# Side-chain changes in a minibinder against a Dongia DNA polymerase III epsilon subunit-like protein

A tryptophan marks the helical part of this site on the DNA polymerase III epsilon subunit-like protein from Dongia, next to loops bearing charged and polar residues. The starting design was a 72-residue minibinder. All structures and binding effects described here were computed, and none was measured.

Target sequence: MKMPDSKSHTYCFLDIEVDGPDPGRHSMLGFGCAAYDEDGREIGSFARNLLPLPGAGRSEKTMHFWATQPEAWAFINANQVEPASAMADFVAWTESLPAPRVLCCHPIIFDAFWLDWYLRRFVDQRVLQGPFDVASPFAGAGIDVGSYARAAAGLPPGSGYAHYPTGFTAGINHSHDPLDDARGHAVLFFNARRALSGLRRSGLAALFQGGFRNIS

Starting binder: MPDPNDPNDRVLSPEKVDALFKGAAAIMAHGKATGNPELIPAKLEEFFKAIEEAGDASPEEMEAFAQKVIAQ

The two are predicted to dock like this:
């Protein structure tokens, strides 16, 4: 098995807003992506609000949620652009970032599923490059930020933001802007990574000293 | 094939979206104005449940549901 290159990765944290569960039948209303280097420093950001897909509708159940969030609804409907332009501009923006680029979401199966549909439809790209070696802004399978945080904190699969240690979520501010939510996912990831790295160092030391100890 | 009995498959016309948002806003405003903001989530849930149970509520029915929830 060939080991991955040890060089720096760009971590691209994505958050989306939608008006229903099914891409195509419903629309992605907007999204934000915040890019970070290995030191957790933000090195770029991208956000767009999108016009609905022609012929798509709005799910009643999803619109019940939006009706409780009038400021968020006003935000996501402002300055809307064509989906095709948004996808072309997004790909161009990702190309300005250092490769390899890793897609990070919470959870990845939701945001990446929607982004993949739009990339395929409008720019003939995919979120997943392999094993088919297709065109993609990203490398690898991506990172599910929730799974990473749960592993670092020893939490079961059903855990989420309400259950993460306060040290993981310290500094997260949510707003009407999906870009800020994407930044929140980055805070969570890097806090979890720092904690996990500390645990591994203590675990290695304990193995050579004849015992295992928790670290802080 | 959309299933009109599944709330995720229902597509709201612009007029129904407007009525939905107005009803929710009225419930939120009333809870704040009467000093009972903690009751807003349950009242919104009752409002949304009434819309779902009606199946194809008109804008006028949505308004009536909101007023009924407020009157309680």
């Amino acid at each position: 098995m060939k080991m991955p290159d040890s060089k720096s990765h760009t971590y691209c944290f994505l958050d989306i807003e939608v008006d229903g569960p099914d891409p195509g039948r419903h629309s992605m209303l907007g999204f934000g992506c915040a890019a970070y280097d290995e030191d957790g420093r933000e090195i770029g950001s991208f956000a767009r609000n999108l016009l609905p897909l022609p012929g798509a509708g709005r799910s009643e159940k999803t619109m019940h949620f939006w009706a409780t969030q009038p400021e968020a609804w006003a935000f996501i409907n402002a300055n809307q652009v064509e989906p095709a332009s948004a996808m072309a501009d997004f790909v161009a923006w990702t190309e300005s970032l250092p490769a390899p680029r890793v897609l990070c979401c919470h959870p990845i199966i939701f945001d990446a599923f929607w982004l993949d549909w739009y990339l395929r439809r409008f720019v003939d790209q995919r979120v997943l490059q392999g094993p088919f070696d297709v065109a993609s802004p990203f490398a690898g399978a991506g990172i599910d930020v929730g799974s990473y945080a749960r592993a670092a904190a020893g939490l079961p699969p059903g855990s989420g933001y309400a259950h993460y240690p306060t040290g993981f979520t310290a500094g997260i501010n949510h707003s009407h802007d999906p870009l800020d939510d994407a930044r929140g996912h980055a805070v969570l990831f890097f806090n979890a990574r720092r904690a996990l790295s500390g645990l591994r160092r203590s675990g290695l030391a304990a193995l050579f000293q004849g015992g295992f100890r928790n670290i802080s | 094939m959309p299933d009109p009995n599944d709330p995720n498959d229902r597509v709201l016309s612009p007029e129904k979206v407007d009525a939905l948002f107005k009803g929710a806003a009225a419930i939120m405003a009333h809870g704040k104005a009467t000093g009972n903001p903690e009751l807003i989530p349950a009242k919104l849930e009752e409002f949304f449940k009434a819309i779902e149970e009606a199946g194809d509520a008109s804008p006028e029915e949505m308004e009536a549901f909101a007023q009924k929830v407020i009157a309680q």

Each candidate was compared with the parent sequence, the best design available at that point.

## 1. L20T/A24L

Bearing L20T/A24L, the binder was predicted to bind far less strongly. In its first helix, Leu20 had rested on target Met63, His64 and Ala67, and Ala24 on Ala67. The candidate could not be placed reliably. Lost hydrophobic surface at position 20 or crowding at 24 could have been responsible.

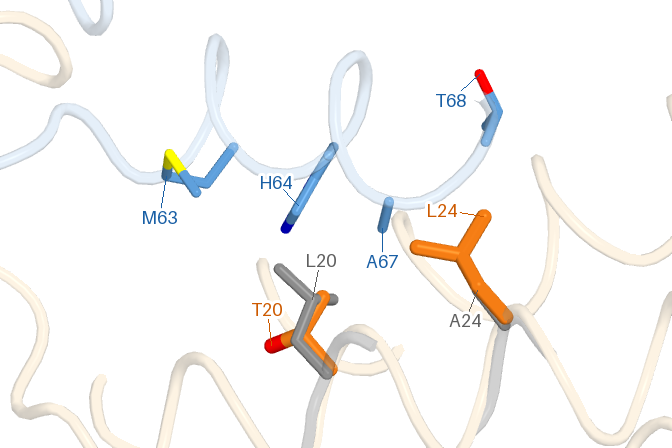
L20T/A24L on the parent's pose, with old side chains gray, new ones orange, and target Met63, His64, Ala67 and Thr68 blue. These views use one predicted model apiece and draw its polar contacts as dashes; the description keeps to bonds found in a majority of the models.

## 2. F21Y

F21Y yielded a far looser binder in the prediction. Phe21, in the binder's first helix, had sat against target Met63, Trp66, Ala67 and Trp73, whereas tyrosine gave no dependable binding mode. This nonpolar patch probably could not accommodate the added hydroxyl.

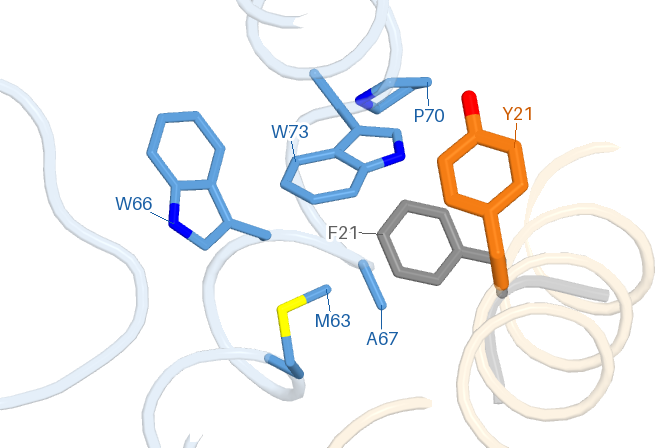
F21Y with target Met63, Trp66, Ala67, Pro70 and Trp73.

## 3. F21W/F48W

For F21W/F48W, computed binding showed a large loss. Binder Phe21 had occupied the nonpolar patch, while Phe48, in the second helix, had covered target His64, Ala67 and Thr68. The new complex was uncertain, perhaps because one or both indole rings were too bulky.

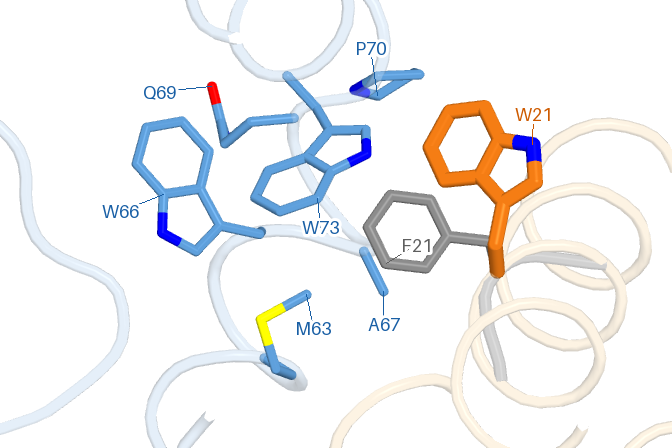
F21W on the parent's pose, with target Met63, Trp66, Ala67, Gln69, Pro70 and Trp73.

## 4. N8Q

With N8Q, the binder was predicted to bind with about the same strength. Asn8, in its N-terminal loop, had touched target Pro21 and hydrogen-bonded to Ser59. The longer glutamine kept both contacts, reached target Lys61 and added a backbone hydrogen bond with Ser59. These additions brought no evident benefit, and the change was not kept.

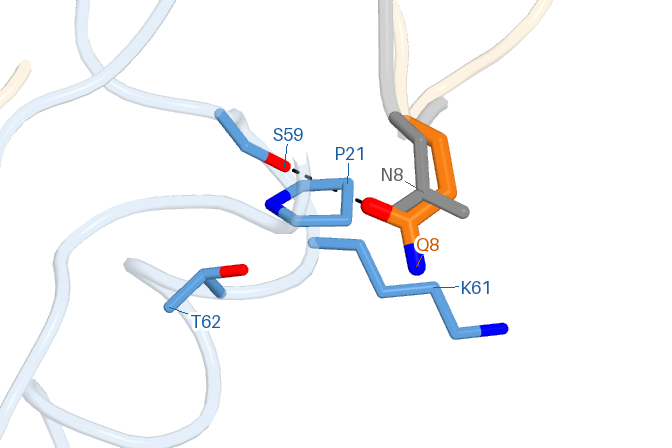
N8Q with target Pro21, Ser59, Lys61 and Thr62.

## 5. M28I

Applying M28I gave a binder modelled as looser. Met28, in the binder's first helix, had leaned on target Thr68, but isoleucine made no lasting contact. The shorter, branched side chain may have lacked the necessary reach.

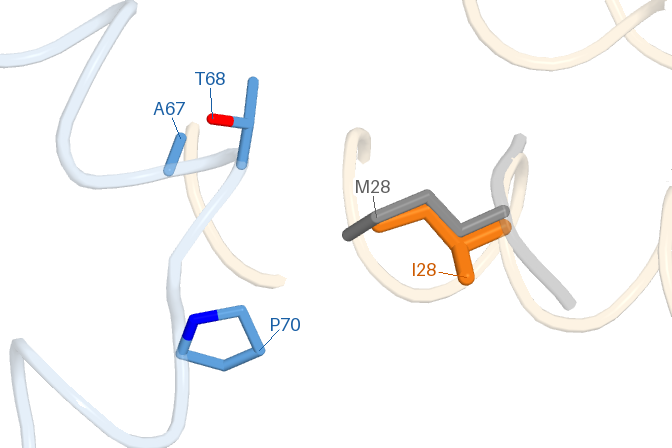
M28I with target Ala67, Thr68 and Pro70.

## 6. L12Q/L20Y

The predicted result for L12Q/L20Y was a large loss of binding. Leu12, in the binder's loop, had paired its backbone with target Arg58 and touched Glu60 and Met63, sharing that methionine with binder Leu20. No reliable arrangement emerged for the candidate. A polar amide, a larger ring or both may have disrupted this hydrophobic cluster.

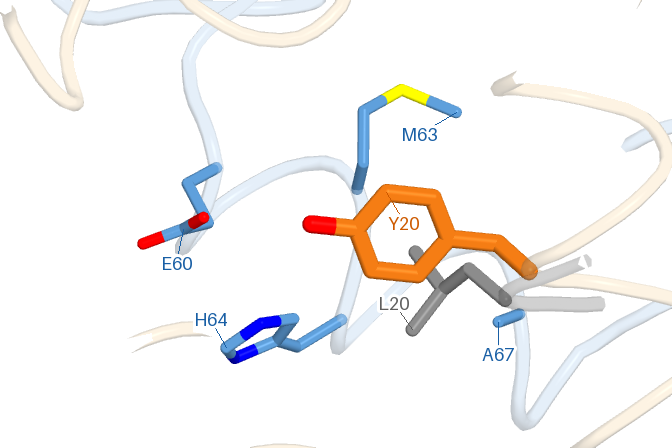
L20Y with target Glu60, Met63, His64 and Ala67.

## 7. R10K/E52D

Carrying R10K/E52D, the binder was expected to bind less strongly. Its loop residue Arg10 had held target Glu60 through a salt bridge, packing and a backbone hydrogen bond. Lysine only grazed Arg58, Ser59 and Glu60, suggesting that positive charge alone was insufficient. In the binder's second helix, Glu52 had touched target His64, whereas aspartate lay near the like-charged Glu60. Either change could have contributed.

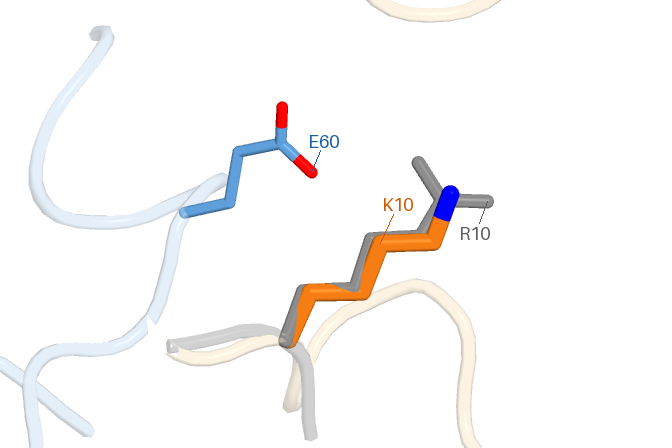
R10K with target Glu60.

## 8. F21M

F21M produced a tighter predicted binder and was carried forward. Methionine retained the contacts with target Ala67 and Trp73 but not those with Met63 and Trp66, while binder Asp9 gained a backbone hydrogen bond with target Arg25. A flexible, nonpolar chain may have fitted the patch better than a rigid ring, although the local contacts alone did not explain the gain.

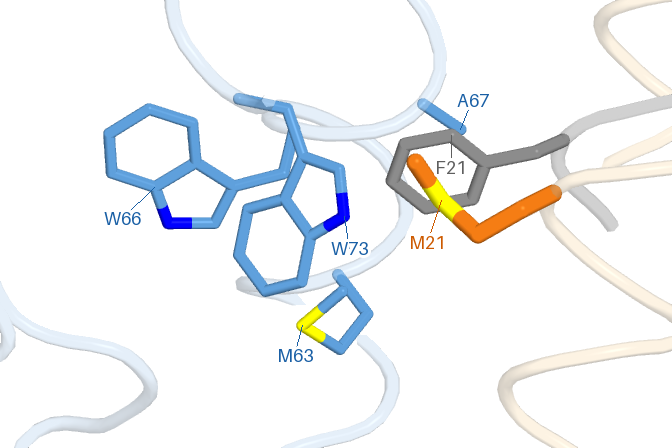
F21M with target Met63, Trp66, Ala67 and Trp73.

## 9. R10E/M28L

Binding computed for R10E/M28L fell far below that of the parent sequence. Binder Glu10 kept the backbone hydrogen bond with target Glu60 but replaced the salt bridge with a pairing of like charges. Binder Leu28 touched target Pro70, as Met28 did in this parent, so repulsion was the likelier cause, though it was not isolated.

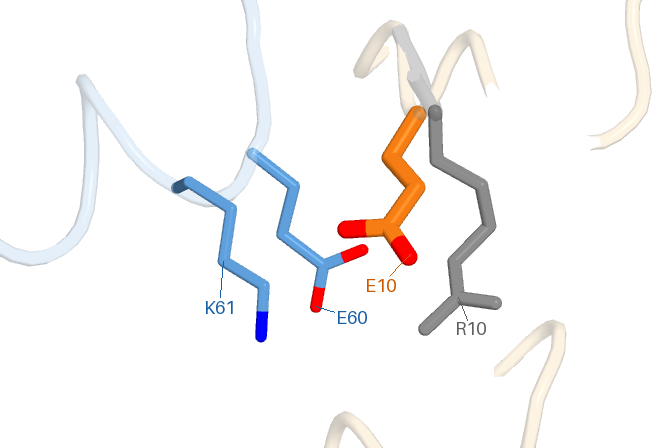
R10E with target Glu60 and Lys61.

## 10. A24I/F48Y

Bearing A24I/F48Y, the binder was predicted to bind much more weakly. Its Ala24 and Phe48 had both met target Ala67, with Phe48 also spanning His64 and Thr68. The candidate's position on the target was unresolved. Both changes added bulk where space was probably limited.

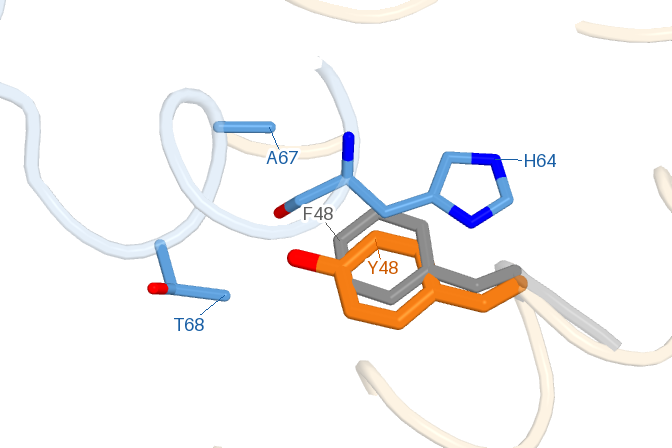
F48Y on the parent's pose, with target His64, Ala67 and Thr68.

## 11. M28R/F48L

M28R/F48L yielded a binder modelled as tighter, which became the parent sequence. Binder Arg28 preserved the contact with target Pro70 and hydrogen-bonded to the backbone of Ala67, acting as a donor as methionine's side chain could not. The smaller Leu48 retained only target His64, which gained a contact with binder Ile51 and lost a hydrogen bond with binder Glu52. The benefit could have come from the new bond, the repacking or both.

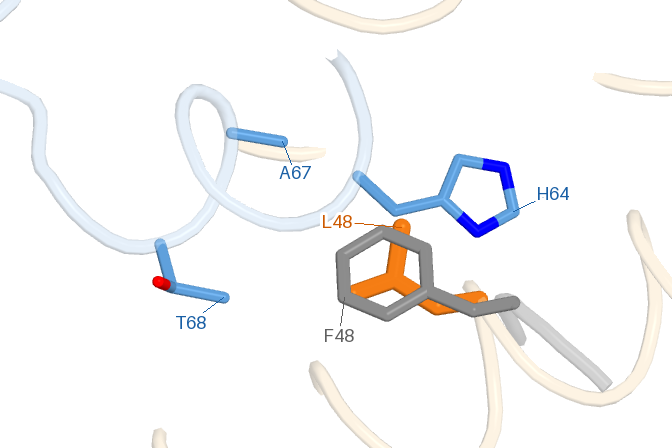
F48L with target His64, Ala67 and Thr68.

## 12. P4S/V11D

For P4S/V11D, the computed result was a gain in binding, and both loop changes were kept. Binder Val11 had touched only target Gly57. Aspartate kept that contact and added a salt bridge with Arg25, a hydrogen bond with His26 and packing against Arg58. Neither proline nor serine at binder position 4 engaged the target steadily, so charge complementarity was the more plausible explanation, although an effect of P4S on loop shape remained possible.

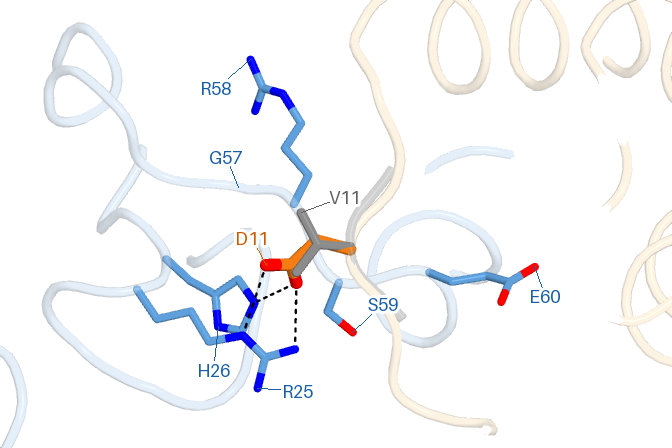
V11D with target Arg25, His26, Gly57, Arg58, Ser59 and Glu60.

## 13. A24M

With A24M, the binder was expected to bind less strongly. Its Ala24 had touched target Ala67, and methionine also reached Thr68. The extra contact did not help, possibly because a small residue here let the helices approach more closely.

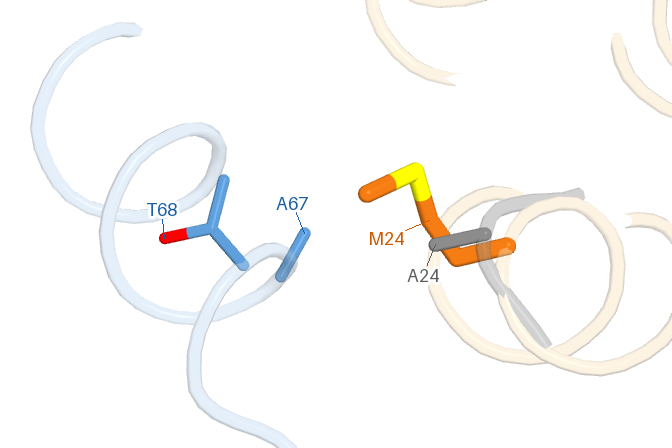
A24M with target Ala67 and Thr68.

## 14. N8D/E52V

N8D/E52V gave a looser predicted binder. Binder Asn8, by then only brushing target Glu60 and Lys61, became an aspartate with no persistent contact. Binder Glu52 had lain against target His64, which the shorter valine scarcely reached. Thinner packing around that histidine may have mattered, but the two changes were not separated.

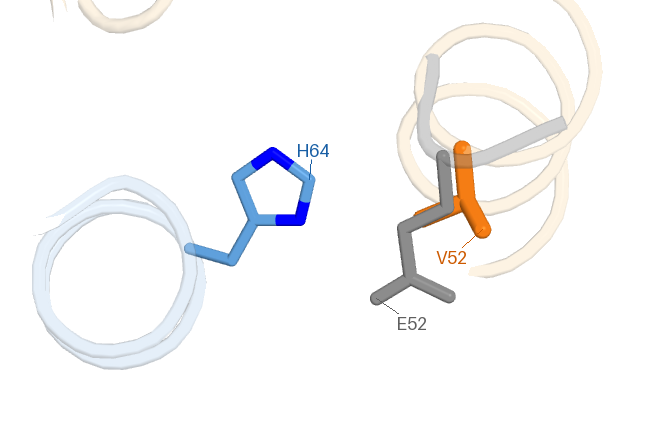
E52V with target His64.

## 15. V17F/L48T

Modelled binding of V17F/L48T showed a loss relative to the parent sequence. In the binder's first helix, Phe17 kept valine's contacts with target Arg58 and Met63 and added Trp73. Binder Thr48 met target Thr68 instead of His64; binder Ile51 also left His64, and Leu44 reached Thr68. Binder Met21 shifted from target Trp66 to Met63, and Arg28 traded its bond to target Ala67 for a salt bridge with Glu71. Uncovering His64 or crowding the nonpolar patch may have outweighed the new contacts.

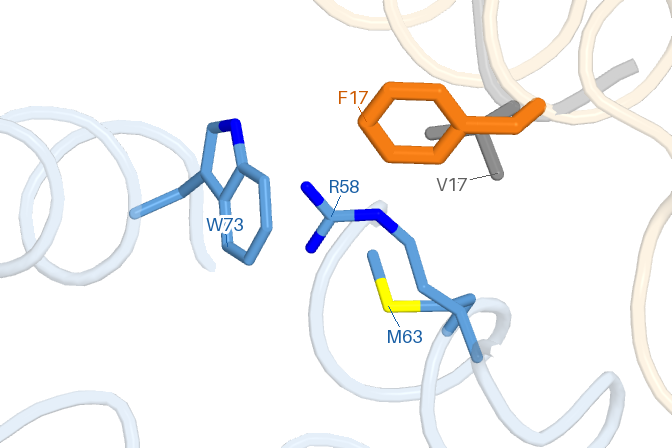
V17F with target Arg58, Met63 and Trp73.

## The final design and the target's preferences

Candidate 12 was the best overall. It carried P4S/V11D/F21M/M28R/F48L and was predicted to bind far better than the starting design, with a confidently modelled interface.

Final binder: MPDSNDPNDRDLSPEKVDALMKGAAAIRAHGKATGNPELIPAKLEEFLKAIEEAGDASPEEMEAFAQKVIAQ

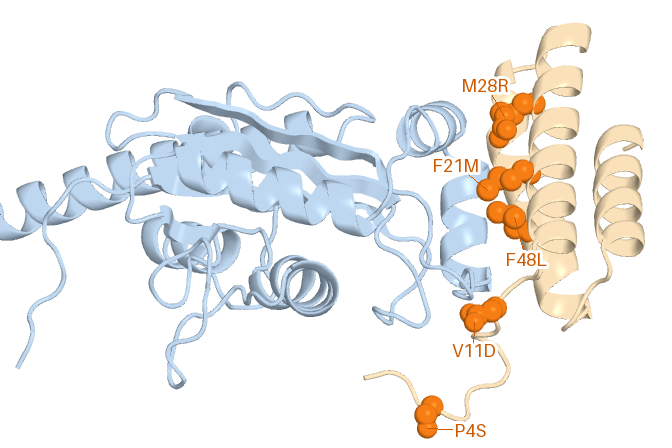
The final complex, with the target pale blue, the binder pale orange and side chains differing from the start as orange spheres.

The predictions favored a binder loop that complemented the target's charges: Arg10 against target Glu60, Asp11 against Arg25 and His26, and Asp6 against Lys61, with backbone hydrogen bonds from binder positions 10 and 12. They also favored aliphatic side chains, with binder Leu12, Val17 and Leu20 around target Met63, a flexible Met21 against target Trp66, Ala67 and Trp73, and Leu48 and Ile51 joining Glu52 on target His64. Target Ala67 was best served by a small residue at binder position 24 and a long hydrogen-bond donor at 28.

The predictions disfavored tyrosine at binder position 21, methionine at 24 and isoleucine at 28. Less certainly, because the evidence came from paired changes, they disfavored replacing Arg10, Leu12 or Leu20, enlarging the rings at 21 and 48, placing threonine at 48 and shortening Glu52.